User: The target is gluconate 5-dehydrogenase from Actinomycetes, and the binder is a 66-residue minibinder.

Target sequence: MKLFDLTGRRALVTGSSRGIGAALATGLARAGARVVLNGRDGAALERARRDLAERTGATVDAVAFDVTDAAAVHDGVERLGPVDILVNNTGVQHREPMLDVGVDTFRRVLDTNVTSAFLVGRAVAAGMVARGHGKIINVCSVQTWLARPGIAAYTASKGALAMLTRAMCAEWAPHGVTANGLARGTW

Starting binder sequence: MKKTEEDVKEVAKEYGVDEYKFIRGFDSLEDFVKKINNKKKPLIIEVKDEKELIVAVILLLTYTPR

Here is the predicted structure of the unmutated complex.
């Protein structure tokens, strides 16, 4: 009996070799999805793939690329083929008083948390729009609407990601591609 | 096949989420489905822990169009 049946769906979860991404991938696999893990470190990613396949008995694939590298994203998504479900989970936090944050650090946080979702999102969505269906979930934060001292770059990035989610909806919902978000705490 | 609030609660229990406020904050399963399918305003669901995150993802994927 399957209460939530994603059988026949292929799901890509970015940043999924460990932590929250691995947990999301596990939940999707248990719901019947064919899950594709993603990460930069090929060895760590292969260990995660094997462990998940063993724990769930599901088909688990892996694609190694840096989500901030436009060419690598394009090539990786092209090799992967059709994706029904995209979870943009890759992200970093950075704790530092705003007066001390260097511009390179600020840009890196935005690249990892926002540019990555844009790059992977549009690469995957091209096929989704063409086929007329697809689902995108962006892992946002309560920091989309709350701010705390010492996390300015992260806060700005998650606000931007929330607005990018709205932009995805505005452009792709007419083509049958949904885009929604989750607002998690700093846990 | 239609999903019910009891089906949702059973899945949440399986993942160790005994109560989830986003389901309890809607008038009905129909109200929830309507809100997550709003083409003009995407839903951003607040989740309190990793288990709620997993359940919310599954619900979003189950109750949106293909």
């Amino acid at each position: 009996m399957k209460l939530f049946d994603l059988t026949g769906r292929r799901a890509l979860v970015t940043g999924s070799s460990r932590g929250i991404g691995a947990a999301l991938a596990t939940g999707l696999a248990r719901a019947g999805a064919r899950v594709v893990l993603n990460g930069r470190d090929g060895a760590a990613l292969e260990r995660a793939r094997r462990d998940l396949a063993e724990r769930t008995g599901a088909t688990v694939d892996a694609v190694a690329f840096d989500v901030t590298d436009a060419a690598a994203v394009h090539d990786g998504v092209e090799r992967l083929g059709p994706v029904d479900i995209l979870v943009n989970n890759t992200g970093v936090q950075h704790r530092e008083p705003m007066l001390d944050v260097g511009v390179d650090t600020f840009r890196r946080v935005l690249d990892t948390n926002v540019t990555s979702a844009f790059l992977v999102g549009r690469a995957v969505a091209a096929g989704m729009v063409a086929r007329g269906h697809g689902k995108i979930i962006n892992v946002c934060s309560v920091q989309t609407w709350l701010a705390r001292p010492g996390i300015a770059a992260y806060t700005a990035s998650k606000g931007a990601l929330a607005m990018l989610t709205r932009a995805m909806c505005a452009e792709w919902a007419p083509h049958g591609v949904t885009a929604n978000g989750l607002a998690r705490g700093t846990w | 096949m239609k999903k019910t609030e009891e089906d949702v609660k059973e899945v949440a229990k399986e993942y160790g989420v005994d109560e989830y406020k986003f389901i309890r904050g809607f008038d009905s399963l129909e109200d929830f489905v309507k809100k997550i399918n709003n083409k003009k305003k995407p839903l951003i669901i607040e989740v309190k822990d990793e288990k709620e995150l997993i359940v919310a993802v599954i619900l979003l994927l189950t109750y949106t169009p293909r």

The structures and the binding outcomes here are all computed, not measured, so experiments could show something different.

Step 1 starts from that binder as the template and makes two replacements, E10L + E46I. Glu10, in the first helix, only grazes the target's Met1. Glu46, at the end of the binder's strand, rests against the target's Val142. Is the interaction with the target likely to be reinforced by E10L + E46I?

Expert: No, it is likely undermined, and by a large margin. The model finds no reliable placement for the variant, so there are no new contacts to read. Both replacements trade a charged side chain for a greasy one, which may favor misplaced or nonspecific packing, but the pair can't be split to blame either. The template keeps Glu10 and Glu46.

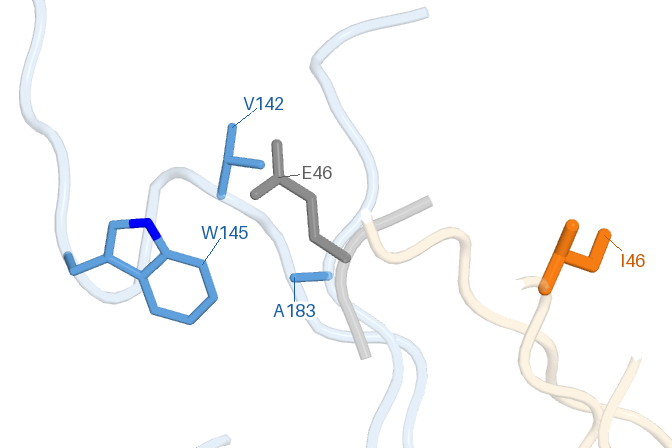
Close-up of E46I, laid onto the earlier design's pose, with target residues Val142, Trp145 and Ala183; the old side chain is gray, the new one orange and the target blue. In every panel, a dashed line is a polar contact in that particular model; the description keeps to bonds found in a majority of the models.

User: Step 2 is I36Q. Ile36, in the short third helix, just brushes the target's Asn180. Would you expect I36Q to destabilise the binder–target complex?

Expert: Yes, the complex is likely destabilised. Gln36 brushes Asn180 much as Ile36 did, so the modelled differences lie elsewhere: the binder's Ile44 no longer rests against the target's Ala183, and the backbones of Leu61 and Thr64 lose their hydrogen bonds to Lys135. Swapping a greasy side chain for a polar one may disturb the binder's own packing, though the contacts don't prove it. Ile36 stays.

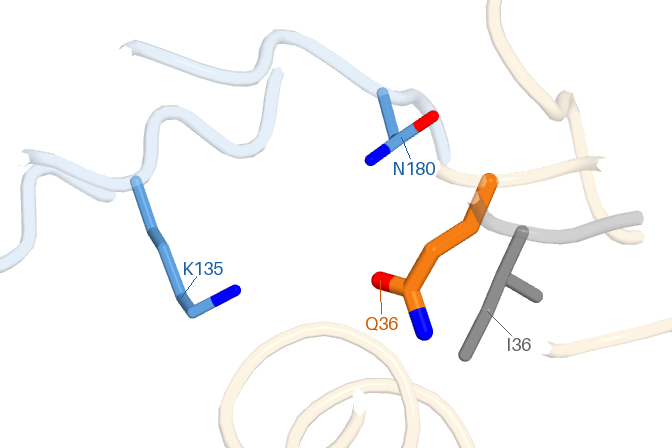
Close-up of I36Q with target residues Lys135 and Asn180.

User: Step 3 is L53V. Leu53, in the long final helix, sits against the target's Leu24, Leu182 and Trp187. Suppose L53V were introduced into the binder. What would happen to its binding?

Expert: It would probably weaken a great deal. The model can't place this variant with any confidence, so Val53 has no contacts to report. Valine is as greasy as leucine but smaller, so it may fill the space beside those three residues less well. The template is unchanged.

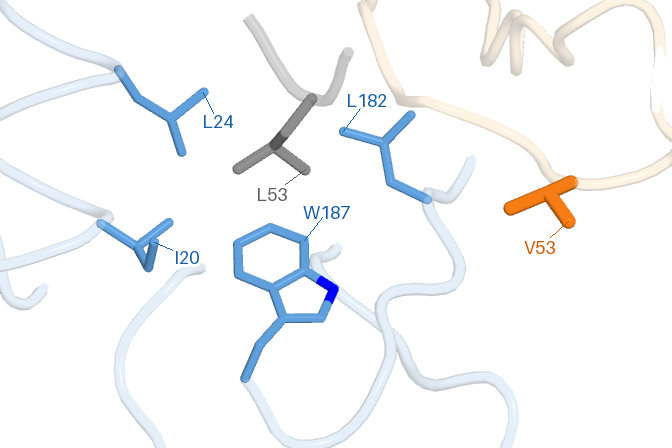
Close-up of L53V, laid onto the earlier design's pose, with target residues Ile20, Leu24, Leu182 and Trp187.

User: Step 4 is L61Y. Leu61, near the end of the final helix, touches the target's Leu6, Ile85, Lys135 and Ile137, and its backbone hydrogen-bonds to Lys135. If we make L61Y, do we lose affinity?

Expert: Yes, predicted affinity falls. The pose is too uncertain to show where Tyr61 would settle. Tyrosine is bulkier than leucine and carries a polar hydroxyl, so a likely problem is crowding among mostly greasy neighbors. Leu61 remains in the template.

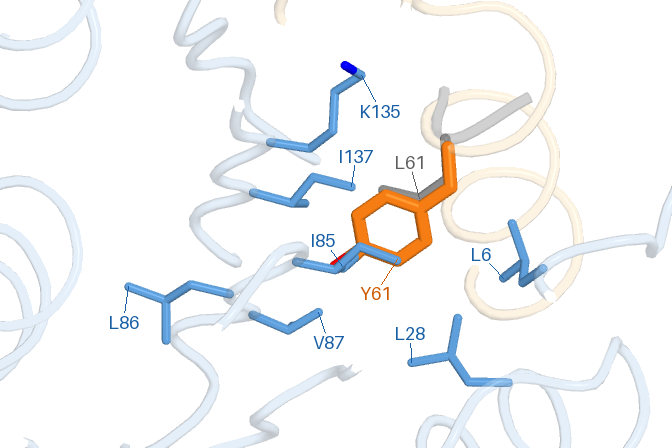
Close-up of L61Y with target residues Leu6, Leu28, Ile85, Leu86, Val87, Lys135 and Ile137.

User: Step 5 is L43W. Leu43 opens the binder's strand, and its backbone hydrogen-bonds with the target's Asn180 and Gly181. How would L43W change the binder's engagement with the target?

Expert: It weakens engagement, according to the prediction. Again no dependable pose emerges, so it is unknown whether those backbone bonds survive. Tryptophan is much larger than leucine, and its bulk may be hard to accommodate where the two chains pair so closely. The template keeps Leu43.

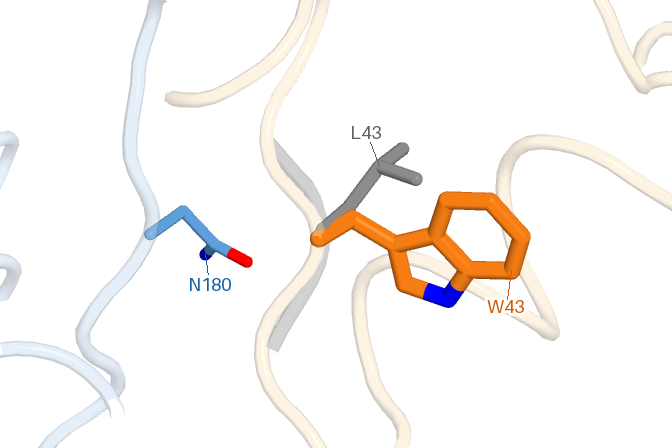
Close-up of L43W with target residue Asn180.

User: Step 6 is K3R. Lys3, in the loop at the binder's start, lies against the target's Leu3, and its side chain hydrogen-bonds to that residue's backbone. Is the interaction with the target likely to be reinforced by K3R?

Expert: No, it is likely left about as it is. Arg3 still lies against Leu3 but loses the modelled hydrogen bond, while the binder's Ile54 gains contact with the target's Leu24. Both side chains are long and positively charged, which may be why so little changes. With no predicted gain, Lys3 stays.

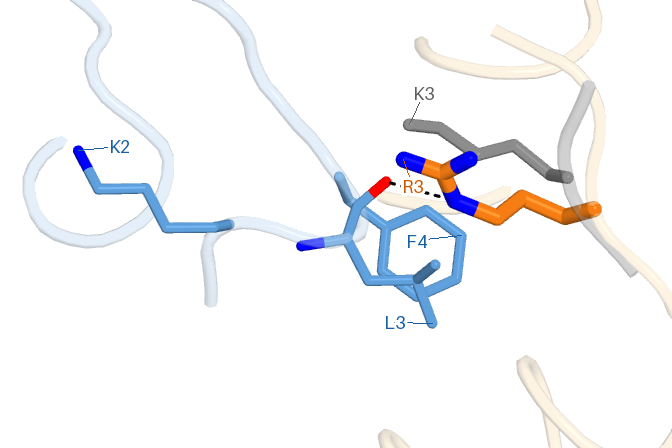
Close-up of K3R with target residues Lys2, Leu3 and Phe4.

User: Step 7 pairs E19P + L60F. Glu19, in the second helix, has no steady contact with the target. Leu60, in the final helix, sits against the target's Ile137, Asn180 and Leu182. Would you expect E19P + L60F to destabilise the binder–target complex?

Expert: No, the complex is likely stabilised. Pro19 still has no steady contact, and Phe60 covers the same three residues as Leu60. The backbone of Ile36 gains a hydrogen bond to Asn180 and Ala56 reaches Leu182, while Lys48 and Glu50 lose contacts with Trp187. Phenylalanine's larger greasy ring may suit Ile137 and Leu182, but the two replacements came together, so neither earns the credit alone. Both are carried forward in the template.

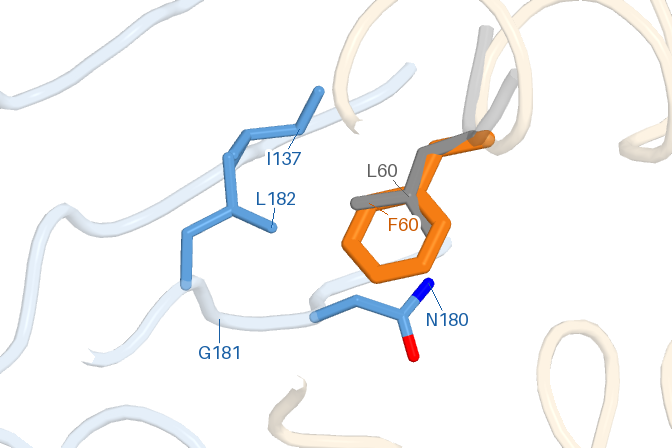
Close-up of L60F with target residues Ile137, Asn180, Gly181 and Leu182.

User: Step 8 is I54K. Ile54, in the final helix, rests against the target's Ala23 and Leu24. Suppose I54K were introduced into the binder. What would happen to its binding?

Expert: It would probably weaken. Lys54 keeps Ala23 but loses Leu24. Elsewhere, Lys48 and Glu50 regain contacts with Trp187, while Glu50 leaves Ile20 and Thr64 loses its links to Lys135 and Thr178. A likely reason is that a charged side chain is a poor partner for greasy Ala23 and Leu24. The template keeps Ile54.

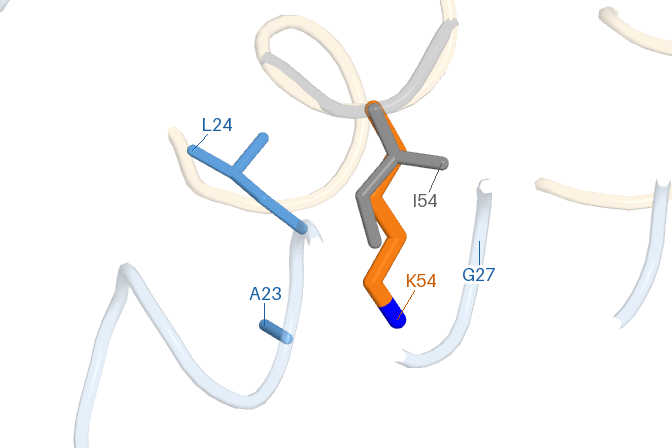
Close-up of I54K with target residues Ala23, Leu24 and Gly27.

User: Step 9 returns to position 61 with L61A. In the current template, Leu61 touches the target's Leu6, Ile85, Lys135 and Ile137. If we make L61A, do we lose affinity?

Expert: No, the prediction is that we gain it. Ala61 touches only Ile85. The binder's Val8 now meets Phe4, Asn37 hydrogen-bonds to Lys135, and the backbone of Lys48 bonds to Trp187, although Thr64 and Pro65 lose their backbone bonds to Lys135. Since the larger tyrosine did poorly here, a small side chain may simply relieve crowding. Ala61 joins the template.

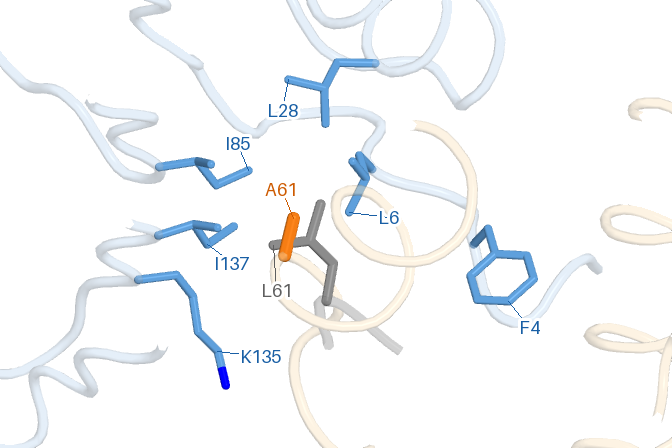
Close-up of L61A with target residues Phe4, Leu6, Leu28, Ile85, Lys135 and Ile137.

User: Step 10 is Y63F. Tyr63, in the loop after the final helix, lies against the target's Arg9, Asp84 and Lys135, and its side chain hydrogen-bonds to the backbone of Asp84 and to His133. How would Y63F change the binder's engagement with the target?

Expert: It strengthens engagement, by prediction, even though both of those hydrogen bonds go. Phe63 rests against Phe4, and its backbone bonds to Lys135. Lys3 also regains its hydrogen bond to the backbone of Leu3 and meets Phe4, while Val8 leaves Phe4 and Thr62 leaves Leu3. The replacement keeps the aromatic ring and drops only the hydroxyl, so the ring may matter more here than the polar group. Phe63 enters the template.

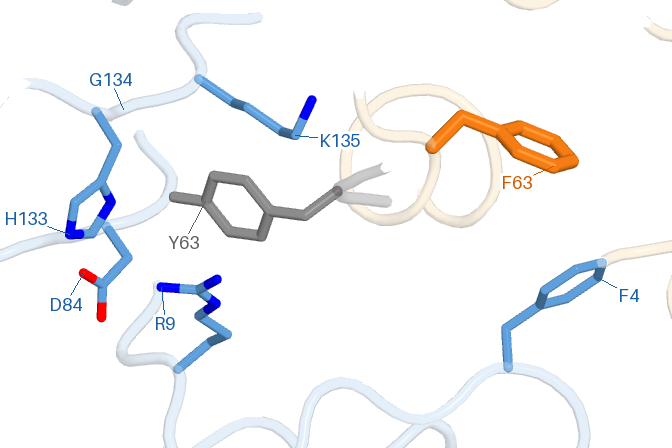
Close-up of Y63F with target residues Phe4, Arg9, Asp84, His133, Gly134 and Lys135.

User: Step 11 is I58K. Ile58, in the final helix, packs against the target's Phe4 and Gly27. Is the interaction with the target likely to be reinforced by I58K?

Expert: No, it is likely undermined, and severely. Lys58 still reaches Phe4 and Gly27, but Lys3 and Thr62 both lose their contact with Phe4, and Lys3 loses its bond to Leu3's backbone. New contacts from Thr4 and Val33 near the target's first residues don't make up for this. The likely cause is a positive charge placed in a greasy contact. Ile58 stays.

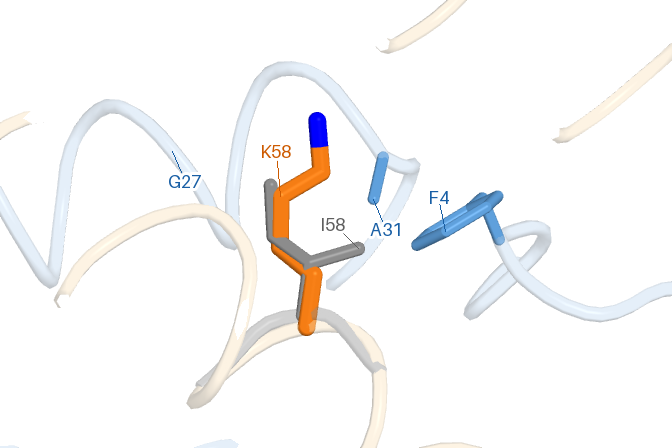
Close-up of I58K with target residues Phe4, Gly27 and Ala31.

User: Step 12 is A61G. Ala61 now touches the target's Leu6 and Ile85. Would you expect A61G to destabilise the binder–target complex?

Expert: Yes, the complex is likely destabilised, and strongly. No trustworthy pose comes out, so no contacts can be assigned to Gly61. Glycine has no side chain to offer Leu6 or Ile85, and it makes a helix more flexible; either could contribute. Ala61 holds its place in the template.

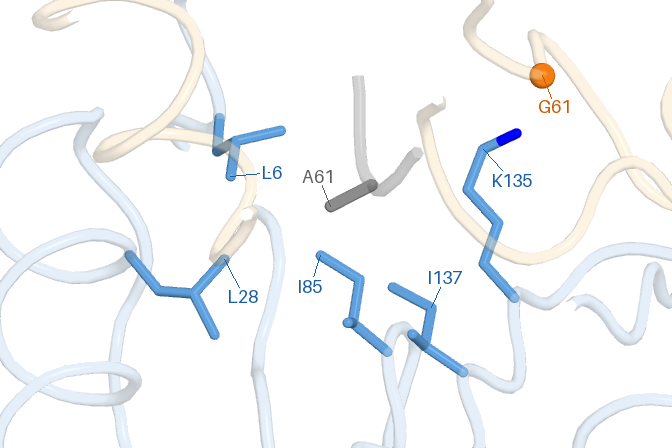
Close-up of A61G, laid onto the earlier design's pose, with target residues Leu6, Leu28, Ile85, Lys135 and Ile137.

User: Step 13 is I45D. Ile45, mid-strand, shares backbone hydrogen bonds with the target's Gly181 and Ala183, and its side chain rests against Leu182. Suppose I45D were introduced into the binder. What would happen to its binding?

Expert: It would probably weaken sharply. Asp45 keeps both sets of backbone bonds and adds one from its backbone to Trp187, but it loses Leu182. Lys3 also lets go of Leu3 and Phe4. Intact backbone pairing is evidently not enough in the model; a negative charge in place of a greasy side chain beside Leu182 is the likely fault. The template keeps Ile45.

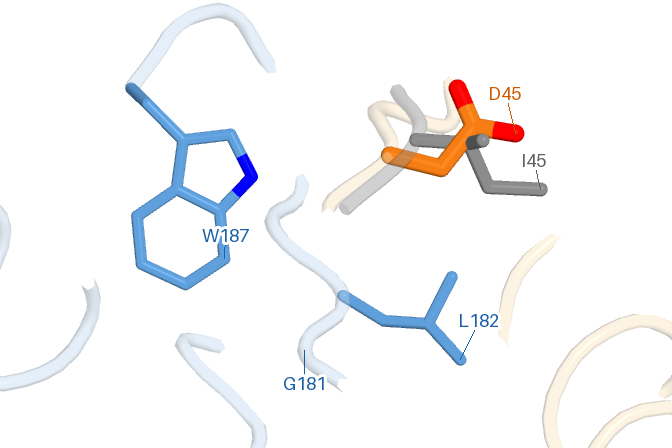
Close-up of I45D with target residues Gly181, Leu182 and Trp187.

User: Step 14 pairs E10W + K41I. Glu10, in the first helix, now rests against the target's Leu3. Lys41, in the loop before the strand, only skims Cys169. If we make E10W + K41I, do we lose affinity?

Expert: Yes, predicted affinity falls. Trp10 reaches Phe4 and Ala31, and Ile41 skims Cys169 as before. Glu14 even forms a salt bridge with the target's Arg30, and Asp7 bonds to the backbone of Leu3, but Lys3 and Thr62 lose contacts at Leu3 and Phe4. The contacts don't clearly explain the loss, and the pair leaves the blame unassigned. The template is unchanged.

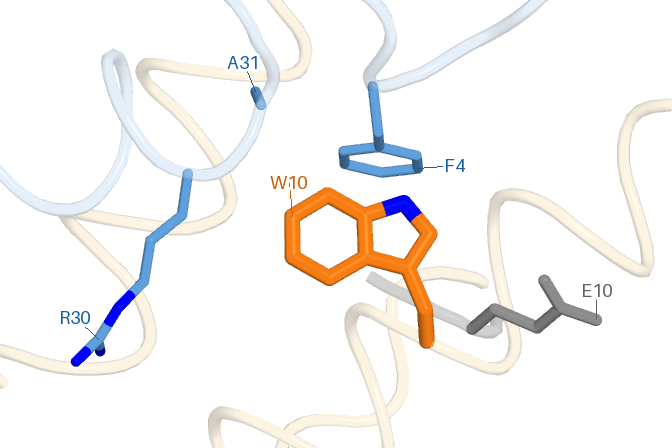
Close-up of E10W, the old binder laid onto the new pose, with target residues Phe4, Arg30 and Ala31.

User: Step 15 pairs P42A + V57S. Pro42, in the loop before the strand, rests against the target's Thr165, Arg166 and Cys169. Val57, in the final helix, packs against Leu24, Leu28, Ile137 and Leu182. How would P42A + V57S change the binder's engagement with the target?

Expert: It strengthens engagement, by prediction. Ala42 keeps all three neighbors, while Ser57 makes only light contact with its four. The backbone of Val47 gains a bond to Trp187, and Lys39 meets Thr178 but sits near the like-charged Lys135. Lys3 loses its contacts with Leu3 and Phe4, and Ile36 its backbone bond to Asn180. These contacts don't account for the gain, nor show which replacement matters. Both enter the template.

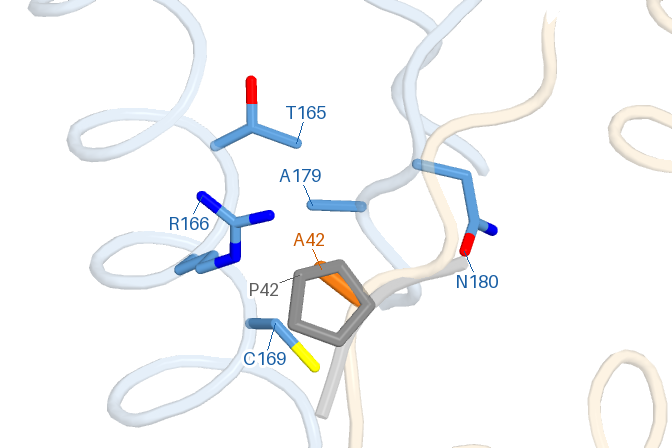
Close-up of P42A with target residues Thr165, Arg166, Cys169, Ala179 and Asn180.

User: Step 16 is I58L. Ile58 now rests against the target's Phe4 and Ala31. Is the interaction with the target likely to be reinforced by I58L?

Expert: No, it is likely undermined. Leu58 keeps Phe4 but exchanges Ala31 for Leu28. The two side chains are equally large and similarly greasy, so the difference may come down to shape, with leucine branching at a different point. Ile58 stays in the template.

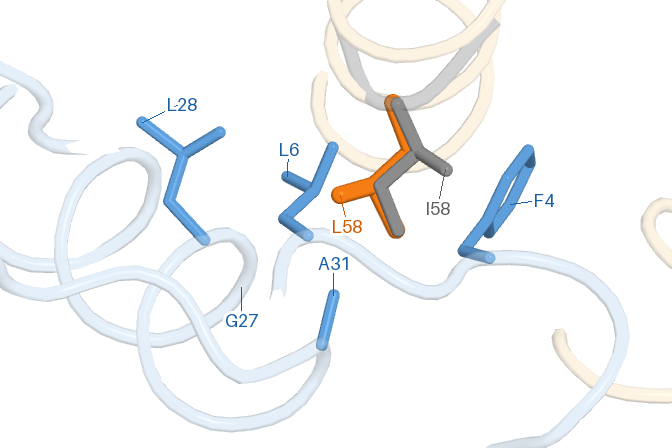
Close-up of I58L with target residues Phe4, Leu6, Gly27, Leu28 and Ala31.

User: Step 17 pairs A61I + F63W. Ala61 touches the target's Ile85, and Phe63 lies against Arg9, Asp84, Ile85, His133, Gly134 and Lys135. Would you expect A61I + F63W to destabilise the binder–target complex?

Expert: Yes, the complex is likely destabilised, by a wide margin. The model offers no firm pose, so the new contacts are unknown. Both replacements add bulk, and crowding is a reasonable suspicion, especially as Ala61 improved on a larger leucine. Still, the pair can't be separated. Ala61 and Phe63 remain.

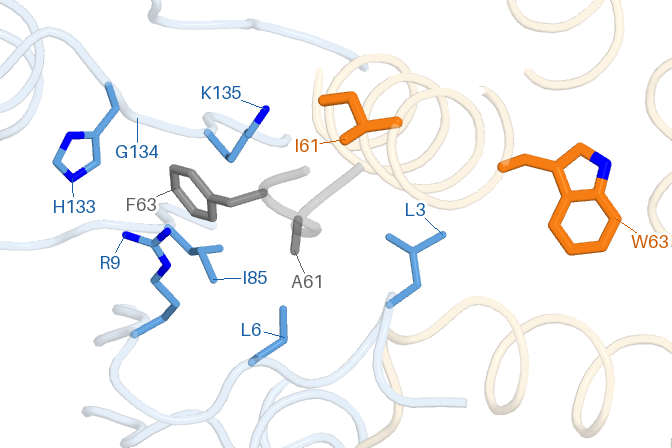
Close-up of A61I and F63W, laid onto the earlier design's pose, with target residues Leu3, Leu6, Arg9, Ile85, His133, Gly134 and Lys135.

User: Step 18 pairs V11I + E46Y. Val11, in the first helix, rests against the target's Phe4, and Glu46 against Val142. Suppose V11I + E46Y were introduced into the binder. What would happen to its binding?

Expert: It would probably weaken. Ile11 still meets Phe4 and Tyr46 still meets Val142. Lys3 regains Leu3, Ile36 its backbone bond to Asn180, and Asn37 a bond to Lys135, but Lys39 leaves Thr178 and Phe63 leaves Ile85. These shifts don't clearly explain the result, and neither replacement can be singled out. The template stands.

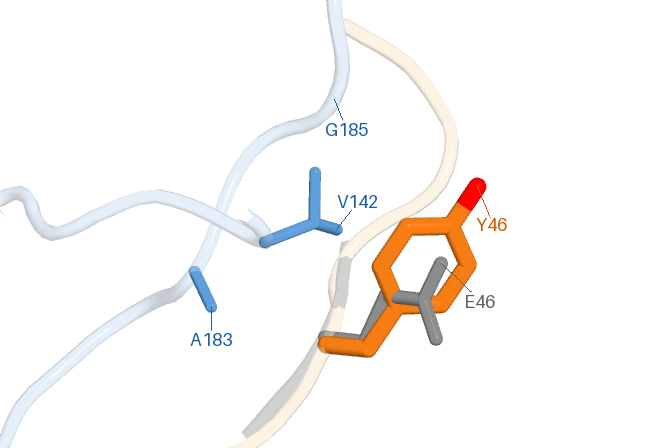
Close-up of E46Y with target residues Val142, Ala183 and Gly185.

User: Which design is the overall best, then?

Expert: It is the template left by step 15, carrying E19P + L60F + L61A + Y63F + P42A + V57S. It is predicted to bind far better than the starting binder.

Final binder sequence: MKKTEEDVKEVAKEYGVDPYKFIRGFDSLEDFVKKINNKKKALIIEVKDEKELIVASILFATFTPR

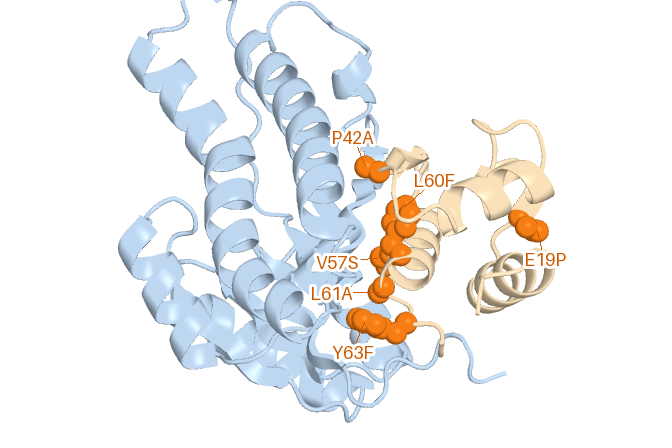
The whole final complex, target pale blue and binder pale orange, with the side chains that differ from the start as orange spheres.

User: What does this target want from a binder?

Expert: The predictions favor two elements working together. The first is a strand, residues 43 to 45 and on to Val47, whose backbone pairs with the target's Asn180, Gly181 and Ala183. Its side chains matter too: Asp45 loses badly despite intact pairing, and Trp43 loses as well.

The second is a greasy face on the final helix. Leu53 serves Leu24, Leu182 and Trp187, and even valine is too little there. Ile58 meets Phe4 and Ala31; lysine is much worse, and leucine is worse too. Position 54 also favors isoleucine over lysine. Phe60 covers Ile137, Asn180 and Leu182, though its benefit was only seen alongside E19P.

Near Ile85, position 61 favors alanine: leucine and tyrosine rank lower, glycine fails, and isoleucine fails in a pair. Position 63 favors an aromatic ring without a hydroxyl, phenylalanine over tyrosine, against Arg9, Asp84 and Lys135; tryptophan was tried only with A61I.

Some lessons stay tentative. P42A + V57S helps as a pair, and replacements of Glu10 and Glu46 lose only in pairs. Position 3 accepts lysine or arginine about equally. What the predictions advise avoiding is charge in the greasy contacts at 45, 54 and 58, lost volume at 53, and either extra bulk or glycine at 61.